Nanobody design against a polyhydroxyalkanoic acid system protein

A tyrosine sits on one helix of our target, between an arginine and a leucine, offering both an aromatic ring and a hydroxyl group. The target is the polyhydroxyalkanoic acid system protein (PHA_gran_rgn) from Aeoliella, or possibly one domain of it. All structures and binding effects here are computed, and none is measured.

Target sequence: MPQFNVSVPHYTTKEEASTKIRYLLEGISAKYSDKIKNLEQTFDGDRMQFSFKTLGMNVTGEGLVDDEYVTVKGNIPIAAMMFKGQIESTIKDSLVRLLKPPKA

Starting nanobody, 116 residues: EVQLVESGGGLVQAGGSLRLSCAASGSTFSDYGVGWYRQAPGKQRVVVASILTTGTPYYSNSVKGRFTISRDNAKNTVYLQMNSLKPEDTAVYYCWLMNYDYTAYWGQGTQVTVSS

Backbone model:
Amino acid sequence: MPQFNVSVPHYTTKEEASTKIRYLLEGISAKYSDKIKNLEQTFDGDRMQFSFKTLGMNVTGEGLVDDEYVTVKGNIPIAAMMFKGQIESTIKDSLVRLLKPPKA
Amino acid sequence: EVQLVESGGGLVQAGGSLRLSCAASGSTFSDYGVGWYRQAPGKQRVVVASILTTGTPYYSNSVKGRFTISRDNAKNTVYLQMNSLKPEDTAVYYCWLMNYDYTAYWGQGTQVTVSS
């Protein structure tokens, strides 16, 4: 199965990073609302599971937080494999923005 | 520009209750993830509770079962009901909200002091 896997250091506590990751897909889904449909998420402590449809295809995955990193990984359909780099870049850029310290 | 105004802090005896409110102006909560952080003396600011745009709540382990977060999008207000308060809950409590582009805004904070 083709997979994507993005890890970004969070530079904060595991608890704070776990709270922030809950907003990751809301931001991505809003930005790409014409392409991302049926977003579903479940949360269990430091773990998030998600699924959505894009271009008629299912994408599934999970977000995981440990003491140093936030990791988002999952499966992409073979038909979307050519976009793996773009998917990983979008997730990485979103995580970097999400994990920046809040502005006063 | 979003402005946040917290209220409801104060001094309370252990075992008591407080209800914090945070009202936003300049935007609507329906577009934002919102929550509460706190900072105890000499410690880092840490999450207490948050609530997604969809209404899904999150609670830190230290407050689960005692605190309840809720949002009233019609009033642009988020609430934190704090029950069974402990001296360890003493902190400045900050309202916080995050836009879909991950821009975050903070209130100025409200002091909660729990005496033994």

Numbering runs sequentially along each chain, without an antibody scheme. Every change is in the binder, and each mutant is built from and compared with the best design so far, the incumbent. The starting design has no reliable pose, so we cannot say what its residues touch.

The first mutant changes threonine 53 to histidine in the CDR2 loop and tyrosine 102 to phenylalanine in CDR3. Predicted binding is weaker. The ring at 102 loses its hydroxyl, but without a dependable pose we cannot tell whether that matters.

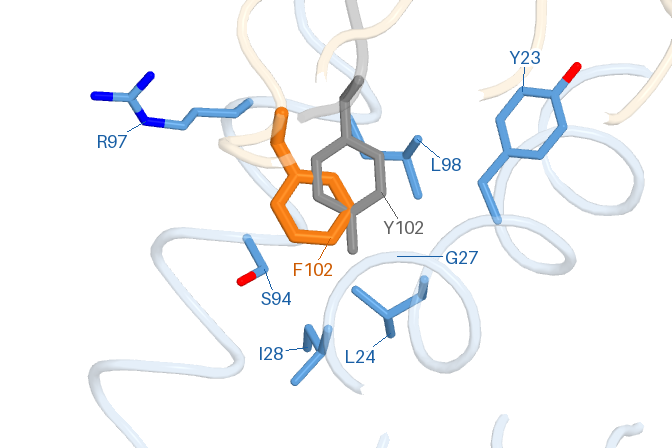
Tyrosine 102 to phenylalanine with target Tyr23, Leu24 and Arg97; close-ups show old side chains in gray, new ones in orange and target residues in blue. Throughout, dashed lines are the polar contacts of just the one model drawn; the text follows the consensus of the predictions, so the two can differ.

Next come leucine 52 to tryptophan, threonine 54 to histidine, tryptophan 96 to methionine and tyrosine 102 to histidine. These weaken predicted binding. CDR2 gains bulk while CDR3 loses some, and the placement remains uncertain.

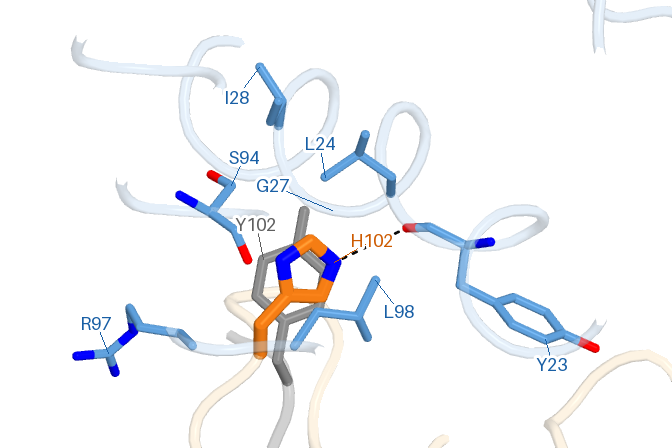
Tyrosine 102 to histidine, with target Leu24, Ile28 and Leu98.

Consider serine 50 to phenylalanine in CDR2, with tyrosine 100 to valine in CDR3. The mutant is predicted to bind more weakly, and no trustworthy contacts explain why.

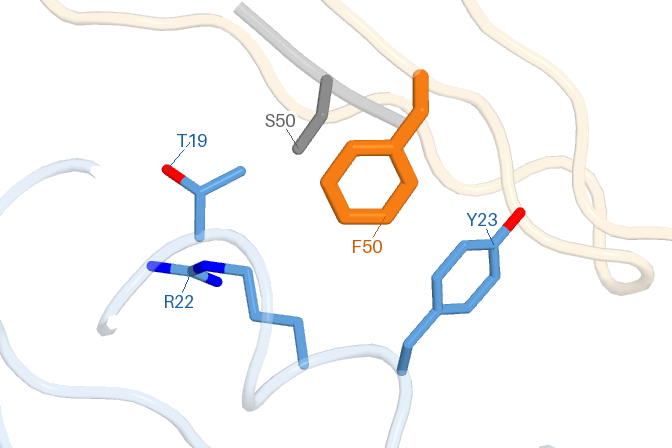
Serine 50 to phenylalanine, with target Thr19, Arg22 and Tyr23.

Now serine 50 to tyrosine accompanies tyrosine 102 to phenylalanine. Predicted binding is again weaker. Neither large ring at 50 has settled the pose, though each comes with another change.

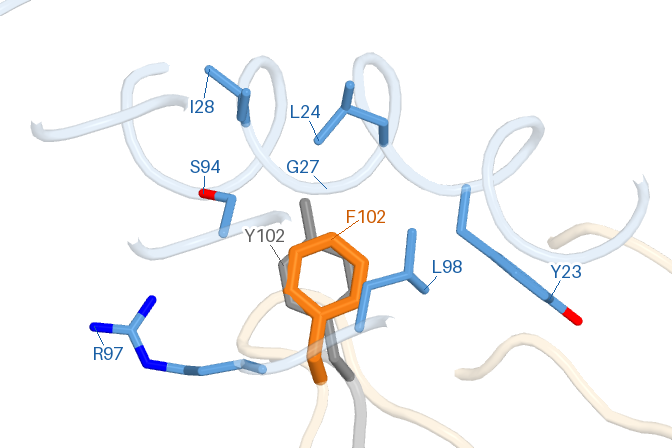
Tyrosine 102 to phenylalanine, with target Tyr23, Gly27 and Ser94.

Glycine 33 to lysine in CDR1 and tyrosine 102 to arginine add long, positively charged side chains. The result is weaker predicted binding, still without a clear pose.

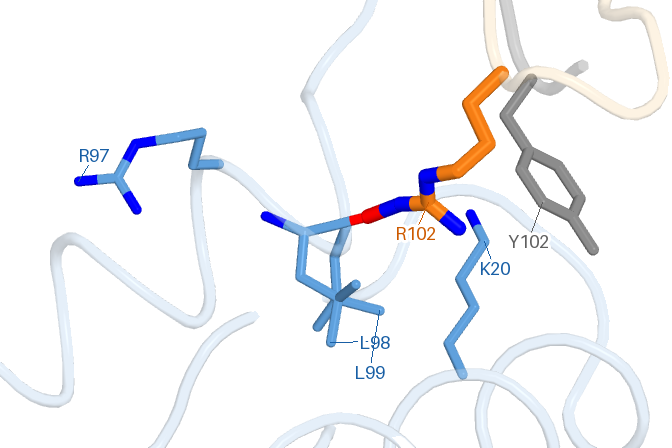
Tyrosine 102 to arginine, with target Lys20, Arg97 and Leu98, the old binder overlaid on the new pose.

Another mutant combines threonine 53 to serine, methionine 98 to glutamate, tyrosine 100 to serine and tyrosine 102 to asparagine. It binds more weakly in the prediction. CDR3 gives up much nonpolar surface, a possible cost that the unsettled pose cannot confirm.

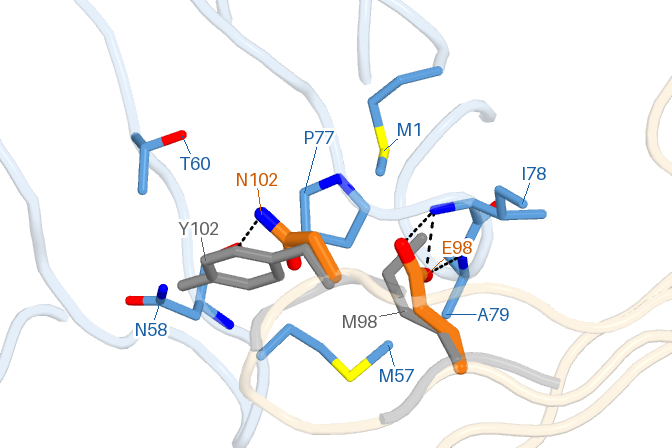
Tyrosine 102 to asparagine and methionine 98 to glutamate, with target Met57, Pro77 and Ile78, the old binder overlaid on the new pose.

Serine 50 to isoleucine and alanine 104 to valine introduce branched hydrophobic side chains in CDR2 and CDR3. Computed binding weakens, with no reliable interface to inspect.

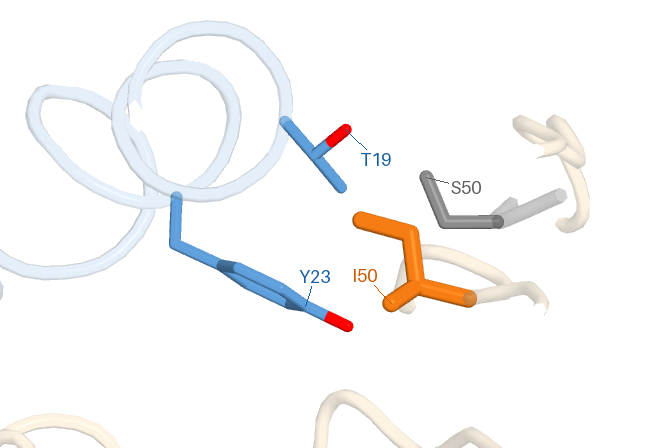
Serine 50 to isoleucine, with target Thr19 and Tyr23.

Tyrosine 100 to asparagine and tyrosine 102 to asparagine replace the CDR3 rings with small amides. Predicted binding is weaker and the pose unresolved, so the starting design remains the incumbent.

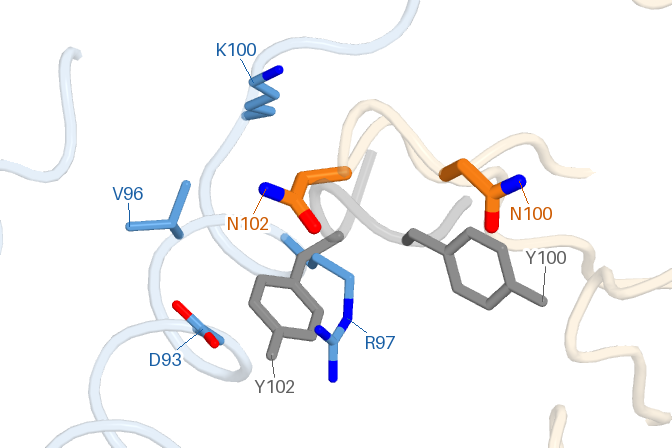
Tyrosines 100 and 102 to asparagine, with target Asp93, Val96 and Arg97, the old binder overlaid on the new pose.

Take glycine 33 to serine with tyrosine 100 to serine. Predicted binding is stronger, and both changes enter the new incumbent. A clear pose appears: binder Ser33 rests against target Tyr23 and hydrogen-bonds to target Glu26, while binder Ser100 grazes target Gly27 and Ala30. A small residue at 100 may let the loop approach the helix, though the two effects cannot be separated.

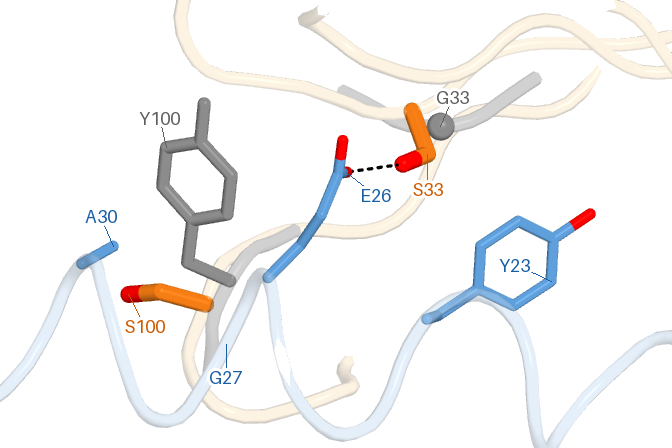
Tyrosine 100 to serine and glycine 33 to serine, with target Tyr23, Glu26, Gly27 and Ala30.

We turn to threonine 53 to tyrosine and tyrosine 58 to glutamine. In the incumbent, Thr53 hydrogen-bonds to target Glu26 through backbone and side chain, and Tyr58 lies against target Arg22. Predicted binding is much weaker, and the pose becomes uncertain. A ring may crowd position 53, or glutamine may lack the flat face that suits arginine.

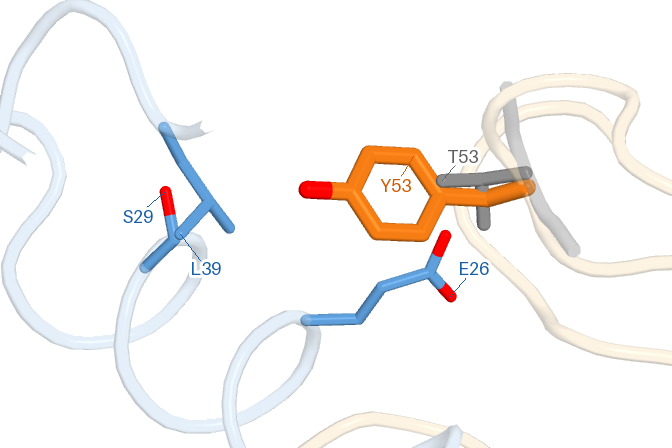
Threonine 53 to tyrosine, with target Glu26, Ser29 and Leu39, the mutant overlaid on the earlier pose.

The next changes are serine 33 to alanine, valine 34 to alanine, threonine 56 to glutamate and serine 100 to tyrosine. Ser33 meets target Tyr23 and Glu26, Val34 has no lasting contact, Thr56 brushes target Arg22, and Ser100 skims target Gly27 and Ala30. Predicted binding weakens and the pose loses definition. Restored bulk at 100 or the missing hydroxyl at 33 could contribute.

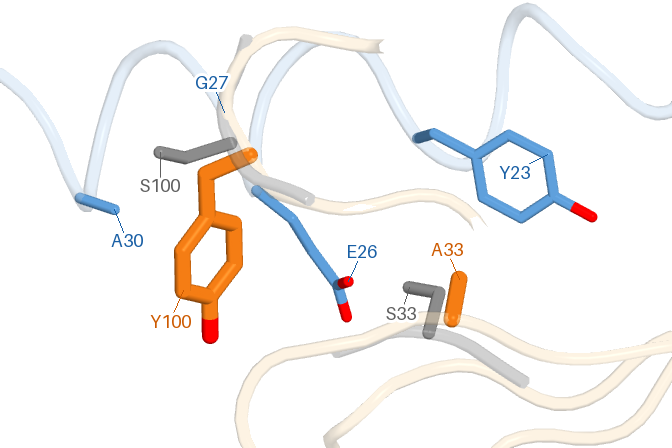
Serine 100 to tyrosine and serine 33 to alanine, with target Tyr23, Glu26, Gly27 and Ala30.

Leucine 52 to glutamate comes with threonine 54 to valine. Leu52 nestles among target Arg22, Tyr23, Glu26 and Phe43, whereas Thr54 only grazes that glutamate. Binding is predicted to be much weaker, with no secure pose. A carboxylate probably fits poorly between aromatic rings and beside another acid.

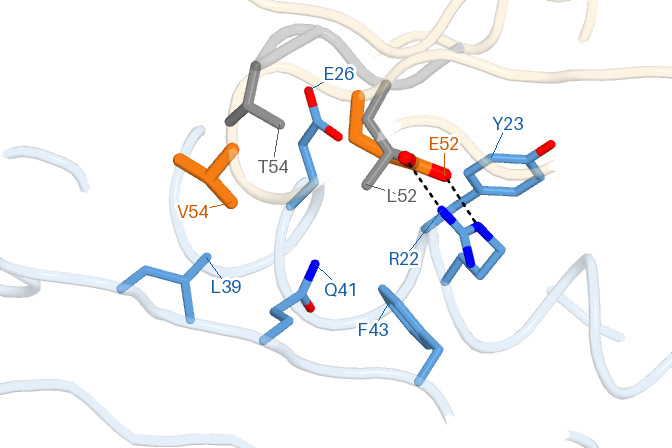
Leucine 52 to glutamate and threonine 54 to valine, with target Arg22, Tyr23, Glu26 and Phe43.

Leucine 52 to histidine and threonine 53 to tyrosine alter that same leucine and the threonine bonded to target Glu26. Much weaker predicted binding follows, and the placement is unclear. The less hydrophobic histidine may pack badly, or tyrosine may again be too large.

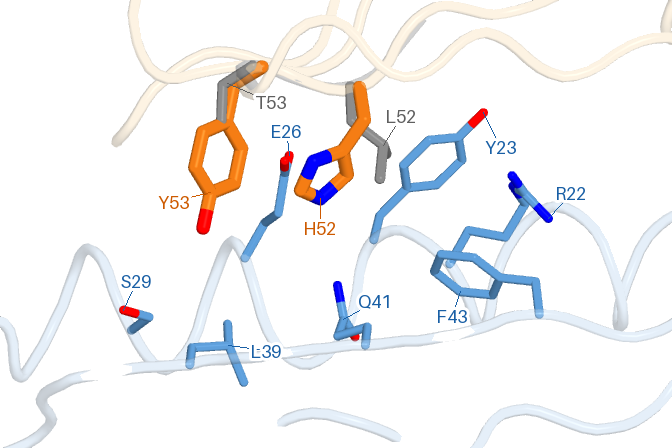
Leucine 52 to histidine and threonine 53 to tyrosine, with target Tyr23, Glu26 and Phe43, the mutant overlaid on the earlier pose.

Now take serine 50 to alanine, leucine 52 to valine, threonine 54 to glycine and aspartate 101 to leucine. Besides the contacts described for Leu52 and Thr54, Ser50 hydrogen-bonds to target Tyr23, and Asp101 lightly touches target Lys31 and Arg97. Predicted binding is far weaker and the pose unreliable. Plausibly, alanine forfeits the hydrogen bond and valine is too short to reach the target's rings.

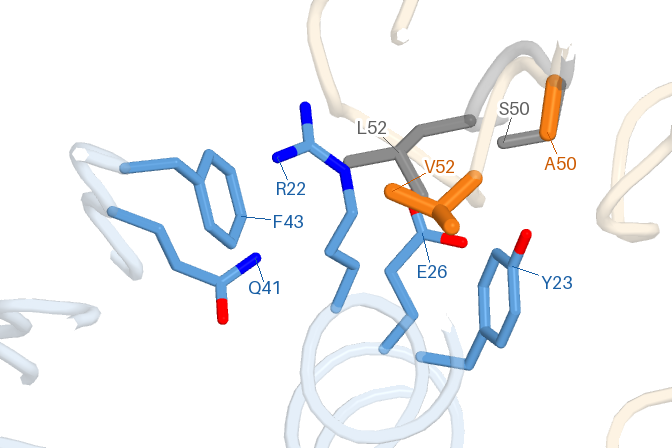
Leucine 52 to valine and serine 50 to alanine, with target Arg22, Tyr23 and Phe43, the mutant overlaid on the earlier pose.

Another combination is serine 33 to glycine, serine 50 to histidine, threonine 53 to asparagine and tyrosine 58 to phenylalanine. The old residues contact target Tyr23 (from 33 and 50), Glu26 (from 33 and 53) and Arg22 (from 58). Predicted binding is much stronger, and this mutant becomes the incumbent.

Binder His50 packs against target Thr19 and Tyr23 and hydrogen-bonds to Arg22 and Tyr23. Binder Phe58 reaches target Phe43 as well as Arg22, and framework Val47 now meets target Glu15. Meanwhile the hydrogen bonds from 33 and 53 to target Glu26 disappear, binder Leu52 leaves target Arg22, and binder Met98 leaves target Leu98. Histidine's compact, polar ring and phenylalanine's nonpolar one may outweigh these losses, but no change is tested alone.

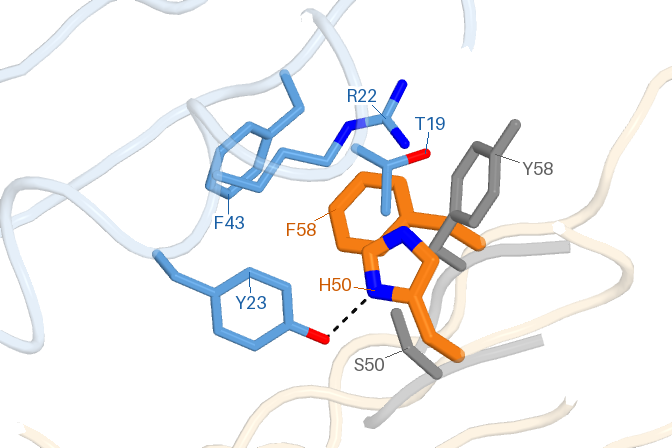
Serine 50 to histidine and tyrosine 58 to phenylalanine, with target Thr19, Arg22, Tyr23 and Phe43.

Consider phenylalanine 58 to leucine with tyrosine 102 to glycine. Phe58 leans on target Arg22 and Phe43. Tyr102 lies among target Leu24, Gly27, Ser94, Arg97 and Leu98, hydrogen-bonding to the backbone of Leu24 and Ile28. The prediction is much weaker binding, without a firm pose. Glycine presumably leaves that pocket empty, and losing the ring at 58 may add to the cost.

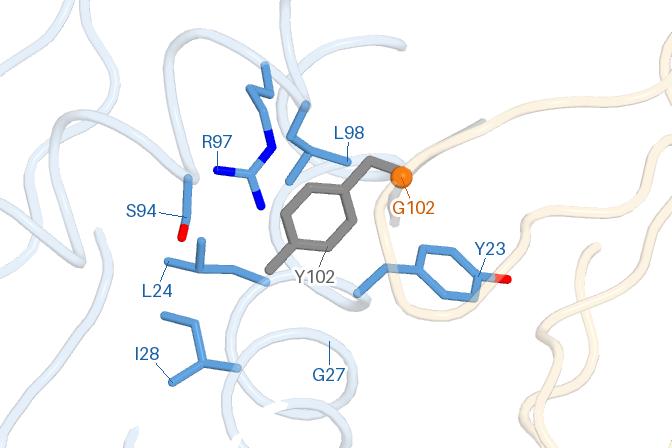
Tyrosine 102 to glycine, with target Leu24, Ile28, Arg97 and Leu98, the mutant overlaid on the earlier pose.

Aspartate 31 to leucine and aspartate 101 to asparagine each remove a negative charge. Asp31, in CDR1, has no persistent target contact, and Asp101 just brushes target Arg97. Predicted binding is stronger, and both changes are kept. Leu31 also lacks steady contact, while Asn101 makes a backbone hydrogen bond to target Arg97. The loop may sit better, though the contacts do not explain why removing charge should help.

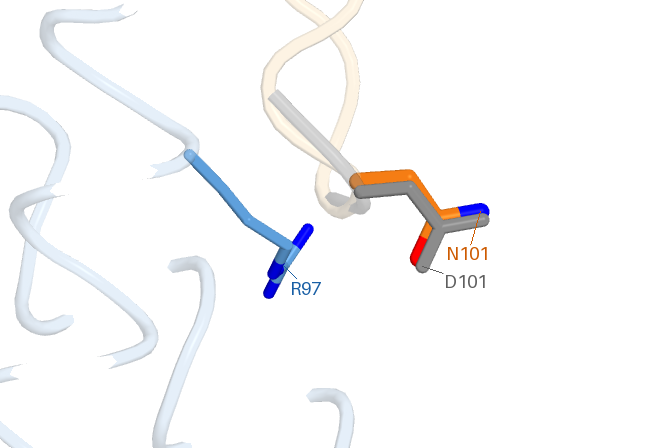
Aspartate 101 to asparagine, with target Arg97.

This incumbent is the best design overall, with a confidently modelled interface and much stronger predicted binding than the start. Its new residues are Leu31, His50, Asn53, Phe58, Ser100 and Asn101.

Final sequence: EVQLVESGGGLVQAGGSLRLSCAASGSTFSLYGVGWYRQAPGKQRVVVAHILNTGTPFYSNSVKGRFTISRDNAKNTVYLQMNSLKPEDTAVYYCWLMNSNYTAYWGQGTQVTVSS

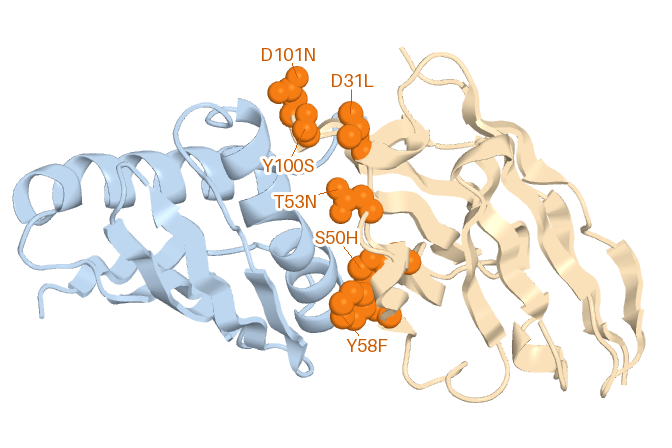
The final complex, target pale blue and binder pale orange, with side chains that differ from the start as orange spheres.

The predictions favor a binder that surrounds target Tyr23, here with His50, Leu52, Trp96 and Met98. They favor a ring that can hydrogen-bond at binder position 50, and leucine at 52 and phenylalanine at 58 against target Phe43. Binder Tyr102 supplies a ring and a hydroxyl between the helical stretches bearing target Leu24 and Leu98, supported by a small residue at 100 and asparagine at 101. At the edge, framework Tyr37 and Val47 meet target Glu16 and Glu15.

Since changes always come in groups, the cautions are tentative. The predictions disfavor polar or shorter replacements for binder Leu52, bulky rings at 53 and 100, and giving up the aromatic side chains at 58 and 102.